# Editing a minibinder against RuvC

The target is the crossover junction endodeoxyribonuclease RuvC from the Patescibacteria group.

Target sequence: MRVLGVDPGFDRLGLAVVEGNPSKPTLVWSACVTPAKGSPEVRLAAVSAAVARAIKTYTPEVLAIEKLFFSTNRKTALKVGEARGAVLATAGAHELAVAEYSPQEVKLAVTGHGAADKTAIARMLPRLLTLPPKKRRDDELDAIAIALAGLSTPPR

Starting binder sequence: QTIEEVKVDVQKMKAKVKAQRQKVEAAKAAGDRELALDHADKLNDHISDLNADILYLEQLIELEAAQ

Predicted structure:
């Protein structure tokens, strides 16, 4: 099974493709993409293009995304929501199934504990799959974790 | 990149985190909640970069030790 995980953060888009099964996951590809700055339509088009490129290149069976989370910064919450909408619309245009996971489900899939903190996720990922040495922001690591949740608890 | 080069990157990013944290505290002291939230978002962005540098440094040290 091959899963595309997406983390539509404030200024950055986390993308990861993971394949295999929960016992032997393999990282196919990951990236942290910074959408082109400019008007909302230019930025959102860049988000859509990055997701579409990943779908075409890696042919995932499902797109995994985290359920909407609360942010105390209203500007950030709005921008995350817009980016999330672009991701979902792109998946729909490619007839790609979407699975949503809570933050607790993602943490459980990676660490075995639904209440684990973010540093626990980052430390556990190298124990679950081979991560080539690379500077990876938490947006990219979170996308890998989301993809693993999709692999571990696939949609029907 | 070498281990020593990444150690330098870690120190530079620690300085950015410290400077940004001071901006958050100054905005709070001024009672400017919106500015404090904007600075806090940038602080979290710098912390993400710092953590990326630290994790990469750990990977390089682990590889060297395995050789």
């Amino acid at each position: 099974m091959r899963v595309l995980g997406v983390d539509p953060g404030f200024d950055r888009l986390g993308l990861a493709v993971v394949e295999g099964n929960p016992s032997k996951p393999t990282l196919v590809w990951s990236a942290c993409v910074t959408p082109a700055k400019g008007s909302p339509e230019v930025r959102l088009a860049a988000v859509s293009a990055a997701v579409a490129r990943a779908i075409k290149t890696y042919t995932p069976e499902v797109l995994a995304i985290e359920k909407l989370f609360f942010s105390t910064n209203r500007k950030t919450a709005l921008k995350v929501g817009e980016a999330r909408g672009a991701v979902l619309a792109t998946a729909g245009a490619h007839e790609l199934a979407v699975a949503e996971y809570s933050p607790q489900e993602v943490k459980l899939a990676v660490t075995g504990h639904g209440a684990a903190d973010k540093t626990a996720i980052a430390r556990m990922l190298p124990r679950l799959l081979t991560l080539p040495p690379k500077k990876r922001r938490d947006d990219e690591l979170d996308a890998i974790a989301i993809a693993l949740a999709g692999l571990s608890t696939p949609p029907r | 990149q070498t281990i020593e080069e990444v150690k330098v990157d870690v120190q530079k990013m620690k300085a950015k985190v410290k400077a940004q944290r001071q901006k958050v505290e100054a905005a709070k002291a001024a009672g400017d909640r919106e500015l404090a939230l904007d600075h806090a978002d940038k602080l979290n962005d710098h912390i993400s970069d710092l953590n990326a540098d630290i994790l990469y440094l750990e990977q390089l040290i682990e590889l060297e030790a395995a050789q």

Every structure and every effect on binding described here comes from computation, not experiment.

## D to R at position 45, L to F at position 55, E to W at position 58

True or false: these edits would boost the starting binder's affinity. True, predicted affinity goes up, and all three carry forward.

On the binder's second helix, R45 trades the aspartate's salt bridges with target R12 and R137 for bridges with target D11 and D139, though it lies near the positive R12. Where L55 only grazed the surface, F55 rests against target A122, P126, L131 and L141. W58 gives up a bridge with target R123 to lean on target P126. Better coverage of this nonpolar patch probably helps, but no edit can be credited alone.

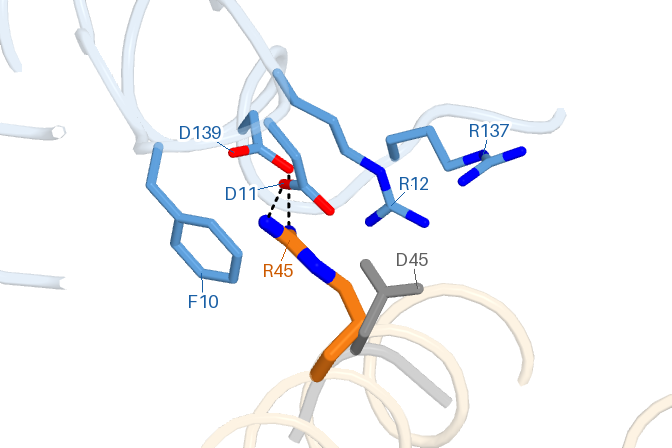
D to R at position 45 near target D11, R12, R137 and D139, with the old side chain gray, the new one orange and target residues blue. Only one of the repeated predictions is pictured each time, with dashes for its possible hydrogen bonds; the description keeps to bonds found in a majority of the models.

## D to L at position 9, L to N at position 37

Does this mutant hold the target more firmly than the best design so far? No, less firmly, by prediction.

The binder docks differently. On its first helix, position 9 loses a salt bridge with target K135 and meets target A115, A116 and D117 instead. On its second, position 37 leaves target N73 and only brushes target D11. The original contacts may help set the binder's orientation.

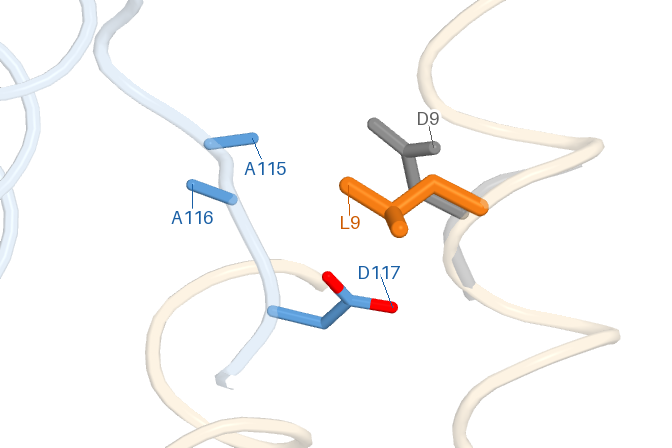
D to L at position 9 near target A115, A116 and D117, with the old binder overlaid on the new pose.

## V to I at position 8, A to N at position 15, S to N at position 48

What are these edits likely to do to binding? They are predicted to enhance it, and all three are kept.

Binder positions 8 and 15, on the first helix, make no lasting target contact before or after, and N48 lies against target D138 as the serine did. Binder R45 is no longer close to the like charge of target R12, while binder D49 nears that of target D139. The contacts do not clearly explain the gain.

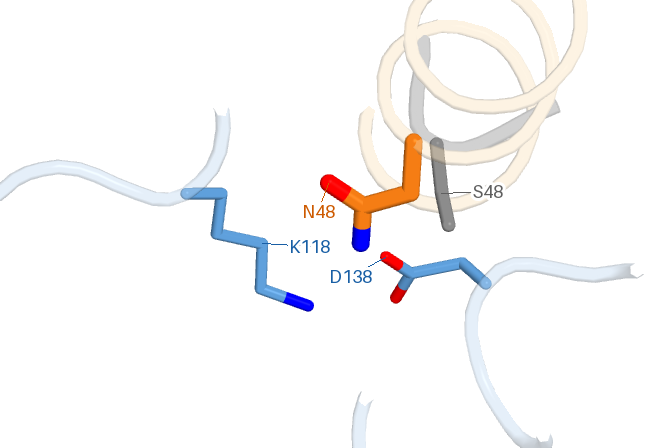
S to N at position 48 near target K118 and D138.

## D to W at position 49, N to L at position 51, A to W at position 52

Does this mutant gain or lose affinity compared with the best design so far? It loses a great deal of predicted affinity.

No reliable docking emerges. Previously, binder D49 bridged to target R12 and R137, N51 grazed target T119, and A52 sat lightly against target R136 to D138 and L141. Tryptophans would remove those bridges and may crowd this stretch.

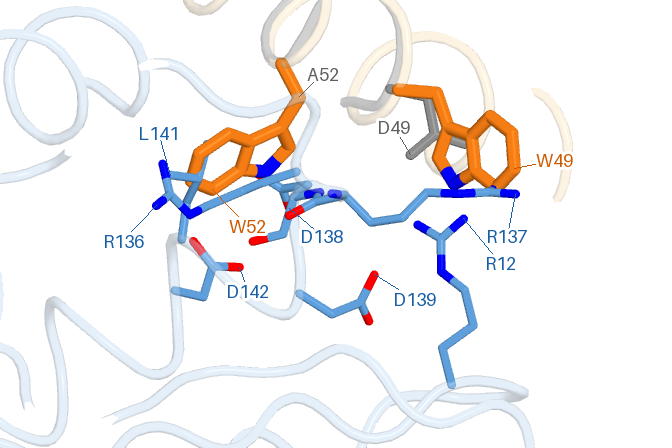
D to W at position 49 and A to W at position 52, overlaid on the earlier pose near target R12, R136, R137 and D138.

## A to S at position 52, I to E at position 54

True or false: this pair would raise affinity. True, computed affinity rises, and both edits join the best design so far.

Where alanine made slight contact, binder S52 hydrogen-bonds to the backbone of target R136 and nestles against target R137 and D138. Binder position 54 has no consistent contact either way, and W58 loses touch with target P126. The small hydroxyl is the likelier contributor, though it is not tested alone.

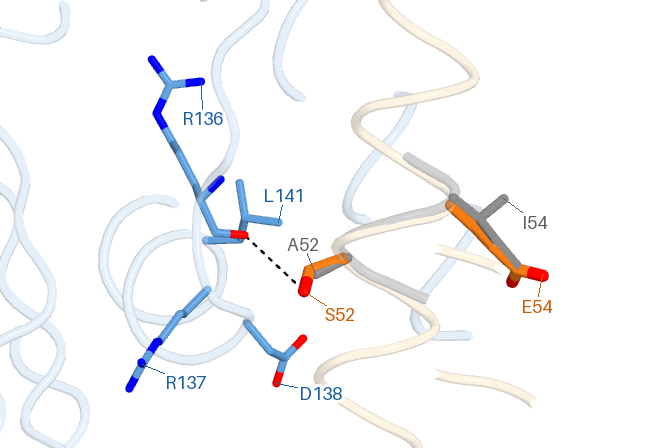
A to S at position 52 and I to E at position 54, with target R136, R137, D138 and L141.

## E to K at position 34, R to H at position 45, Q to E at position 59

Do these edits leave the target more firmly bound? No, it is predicted to be bound far less firmly.

The binder's placement becomes uncertain. Its E34 had paired with target K75, its R45 with target D11, and its Q59 with the backbone of target L131. Lysine reverses a charge, histidine is shorter and mostly neutral, and glutamate cannot donate a hydrogen bond, so each could contribute.

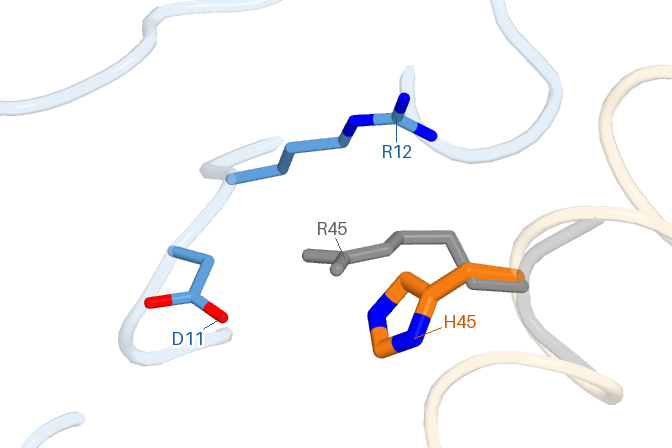
R to H at position 45, overlaid on the earlier pose near target D11 and R12.

## L to F at position 37, D to E at position 49, Q to N at position 59

What is this trio likely to do to binding? It is expected to diminish it sharply.

The mutant has no dependable pose. Before, binder L37 lay against target N73, D49 bridged to target R12, and Q59 reached target L131 and P133. Each edit roughly preserves chemistry while changing size, which suggests that fit matters at one or more of these sites.

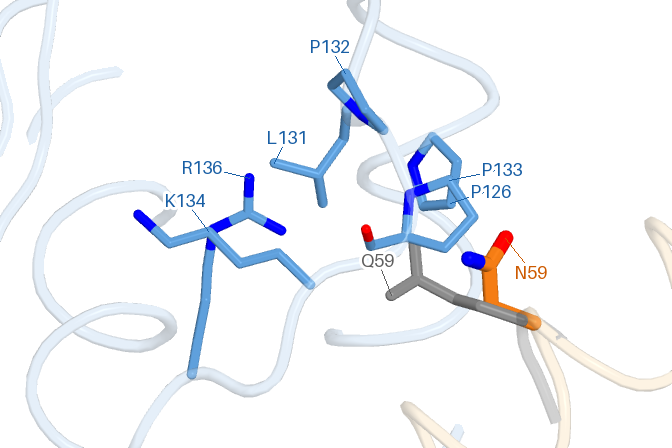
Q to N at position 59, overlaid on the earlier pose near target L131, P132 and P133.

## D to E at position 49, D to E at position 53

Does lengthening these two acids gain or lose affinity? Modelled affinity falls steeply.

The binder shifts to another pose, where neither glutamate keeps a target contact. Its D49 had bridged to target R12, whereas D53 only skimmed target K135. Keeping the charge is apparently not enough.

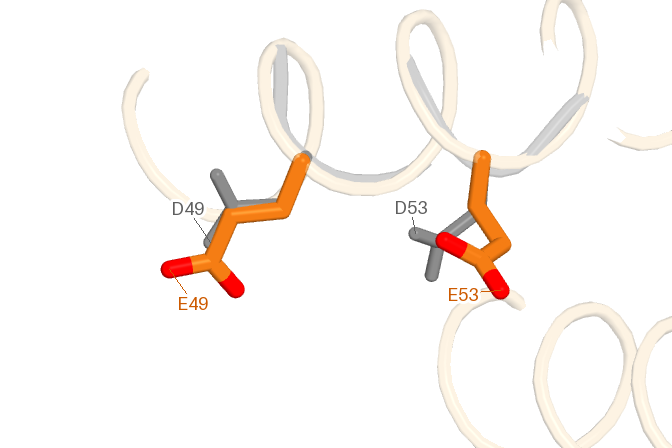
D to E at positions 49 and 53, with the old binder overlaid on the new pose and no target residue close enough to draw.

## D to Q at position 41, S to F at position 52, Q to L at position 59

True or false: these edits would boost affinity. False; predicted affinity goes far down.

No convincing complex forms. All three binder residues had made hydrogen bonds: D41 to target N73 and T76, S52 to the backbone of target R136, and Q59 to that of target L131. Phenylalanine and leucine side chains cannot replace such bonds, which may explain the loss.

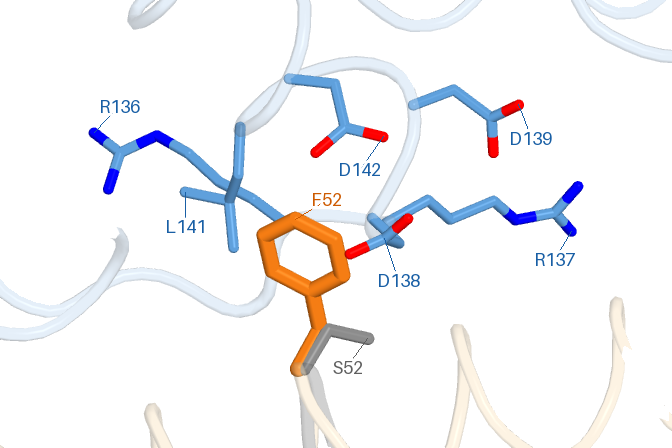
S to F at position 52, overlaid on the earlier pose near target R136, R137 and D138.

## L to Y at position 37, D to P at position 38, N to E at position 48

Is the target held more firmly than by the best design so far? No, less firmly, in the prediction.

Binder Y37 and P38 give up contacts with target N73, position 38 loses its bridge with target K75, and nearby binder D41 loosens. Proline may also disturb the helix. Binder E48 brings a negative charge close to target D138 and D139, probably adding repulsion.

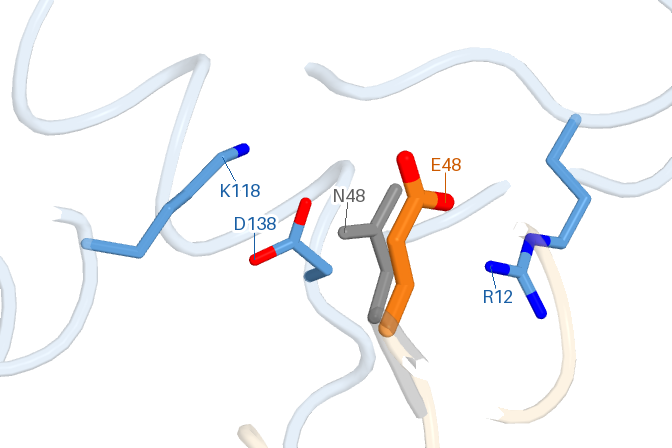
N to E at position 48 near target R12, K118 and D138.

## Y to L at position 56, L to V at position 63

What are these smaller side chains likely to do to binding? They are predicted to diminish it greatly.

Binder Y56 had lain along target P133, K134 and K135, with L63 also against that proline. The mutant sits differently, with L56 disengaged and V63 just brushing target T34 and A36. The larger residues may be needed to hold the target loop.

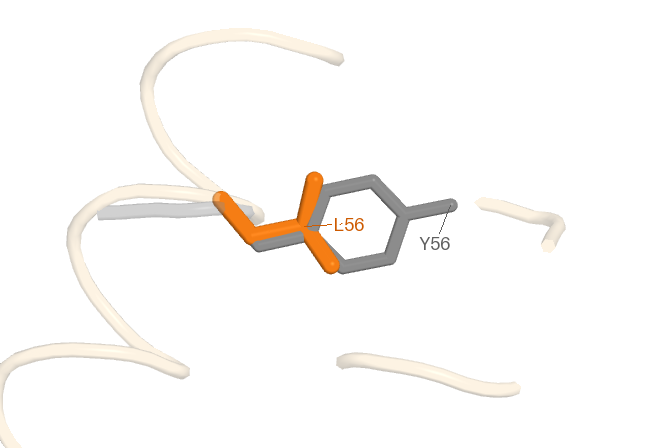
Y to L at position 56, with the old binder overlaid on the new pose and no target residue near enough to show.

## N to R at position 48, F to L at position 55, W to Q at position 58

Does this mutant gain or lose affinity? It loses heavily, by computation.

Binder R48 gains a salt bridge with target D138, but L55 retains only target A122 from the broad patch under F55, and Q58 lets go of target R123. Binder S52 also loses its hydrogen bond. The new bridge seems unable to repay these losses.

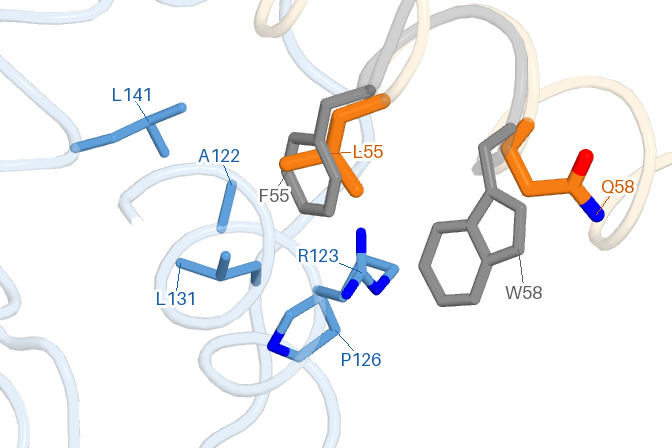
F to L at position 55 and W to Q at position 58, with target A122, R123, P126, L131 and L141.

## D to L at position 9, D to Y at position 49, D to E at position 53

True or false: replacing these aspartates would raise affinity. False; modelled affinity drops sharply.

The binder reorients, and none of the new residues holds a target contact. Losing the bridges from binder D9 to target K135 and from binder D49 to target R12 is a plausible cause.

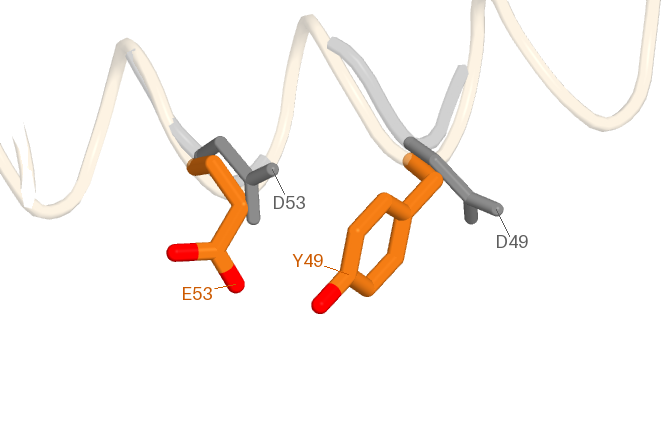
D to Y at position 49 and D to E at position 53, with the old binder overlaid on the new pose and no target residue in range.

## L to A at position 37, D to E at position 38, S to N at position 52

Would these edits secure the target more firmly? No, the predicted hold is far weaker.

The mutant cannot be placed reliably. Binder A37 offers less surface to target N73, E38 lengthens a side chain that already reached target N73 and K75, and N52 may be too large for serine's place beside target R136. Any of these could matter.

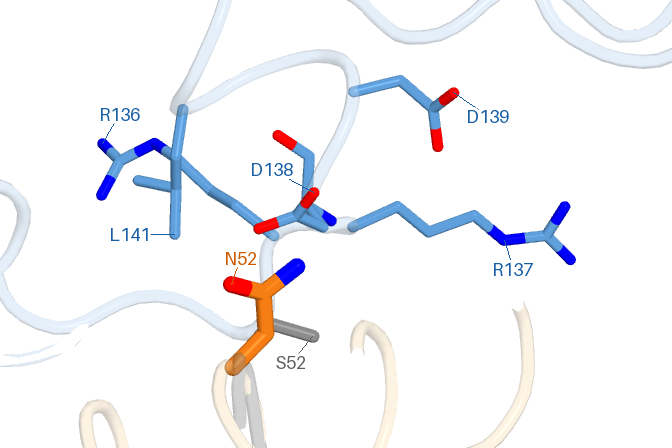
S to N at position 52, overlaid on the earlier pose near target R136, R137 and D138.

## N to D at position 48, F to L at position 55, W to E at position 58

What is this combination likely to do to binding? It is expected to weaken it severely.

Binder D48 bridges to target K118 but sits near the negative target D138, while E58 bridges to target R123. Binder L55 no longer reaches target P126, L131 or L141, and S52 loses its hydrogen bond. Again, added salt bridges appear a poor exchange.

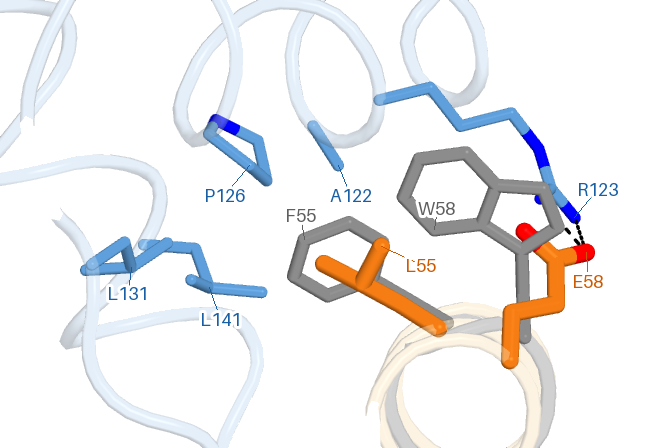
F to L at position 55 and W to E at position 58, with target A122, R123, P126, L131 and L141.

## N to Q at position 48, F to N at position 55, Y to R at position 56

Is affinity gained or lost relative to the best design so far? Much of the predicted affinity is lost.

No trustworthy pose results. Binder N48 had touched target D138, F55 had covered the patch around target P126, and Y56 had lined target P133 to K135. Polar replacements probably forfeit the rings' packing, and R56 could be repelled by target K134 and K135.

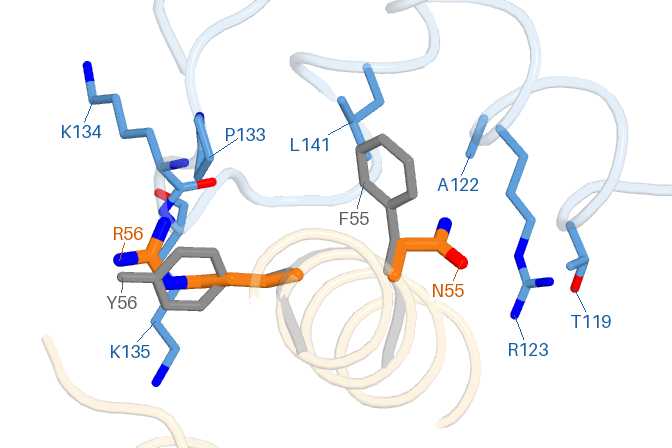
F to N at position 55 and Y to R at position 56, overlaid on the earlier pose near target A122, P133, K134 and K135.

## L to W at position 37, N to L at position 51, W to V at position 58

True or false: these edits would improve affinity. False; computed affinity falls a long way.

The docking is uncertain, so any explanation is tentative. Binder W37 may be too bulky beside target N73, and V58 too short to reach target R123. Binder N51 had only glancing contact with target K118.

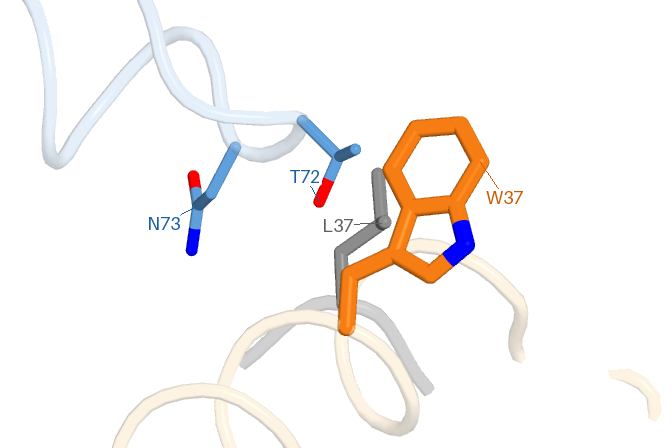
L to W at position 37 near target T72 and N73.

## Q to E at position 1, D to Q at position 38, Y to E at position 56

Does this mutant grip the target more firmly? No, far less firmly, as modelled.

The pose changes, leaving all three new residues without steady partners. Binder Q1, at the chain's start, had merely grazed target K135. Losing binder D38's bridge with target K75 and Y56's packing along target P133 to K135 probably matters more.

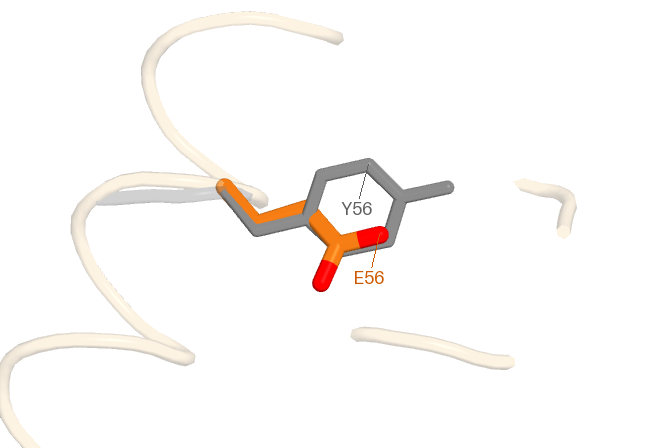
Y to E at position 56, with the old binder overlaid on the new pose and no target residue close enough to draw.

## The resulting design

The best design overall is the mutant that adds S52 and E54 to the previously kept I8, N15, R45, N48, F55 and W58. It is predicted to bind far better than the starting binder, with a confidently modelled interface.

Final sequence: QTIEEVKIDVQKMKNKVKAQRQKVEAAKAAGDRELALDHADKLNRHINDLNSDEFYLWQLIELEAAQ

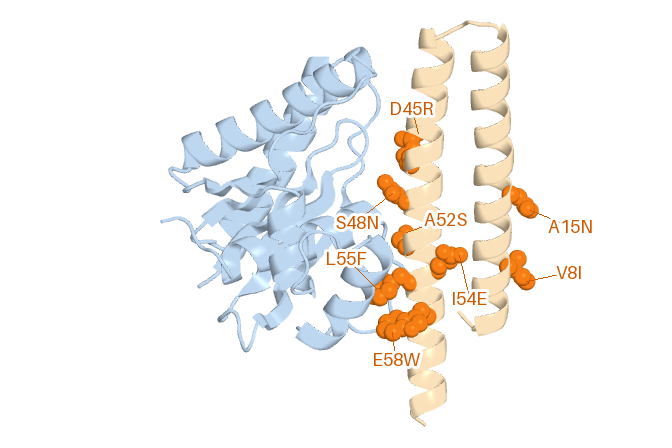
The whole final complex, with the target pale blue, the binder pale orange and side chains that differ from the start as orange spheres.

## What this target wants from a binder

The predictions favor an interface carried mainly by the binder's second helix, although grouped edits make each position's role an inference. Toward its end, they favor aromatic residues: F55 on the patch around target P126, L131 and L141, Y56 along target P133 to K135, and W58 against target R123.

Elsewhere they favor matched charges, with binder D9 facing target K135, E34 and D38 facing target K75, R45 facing target D11, and D49 facing target R12. Binder L37 and D41 engage target N73, while the small S52 and the longer Q59 hydrogen-bond to the target's backbone.

They disfavor mutants that replace the binder's rings at 55, 56 or 58, put anything larger than serine at 52, place a charge at 48, or alter L37, D38, D49 or Q59, even conservatively.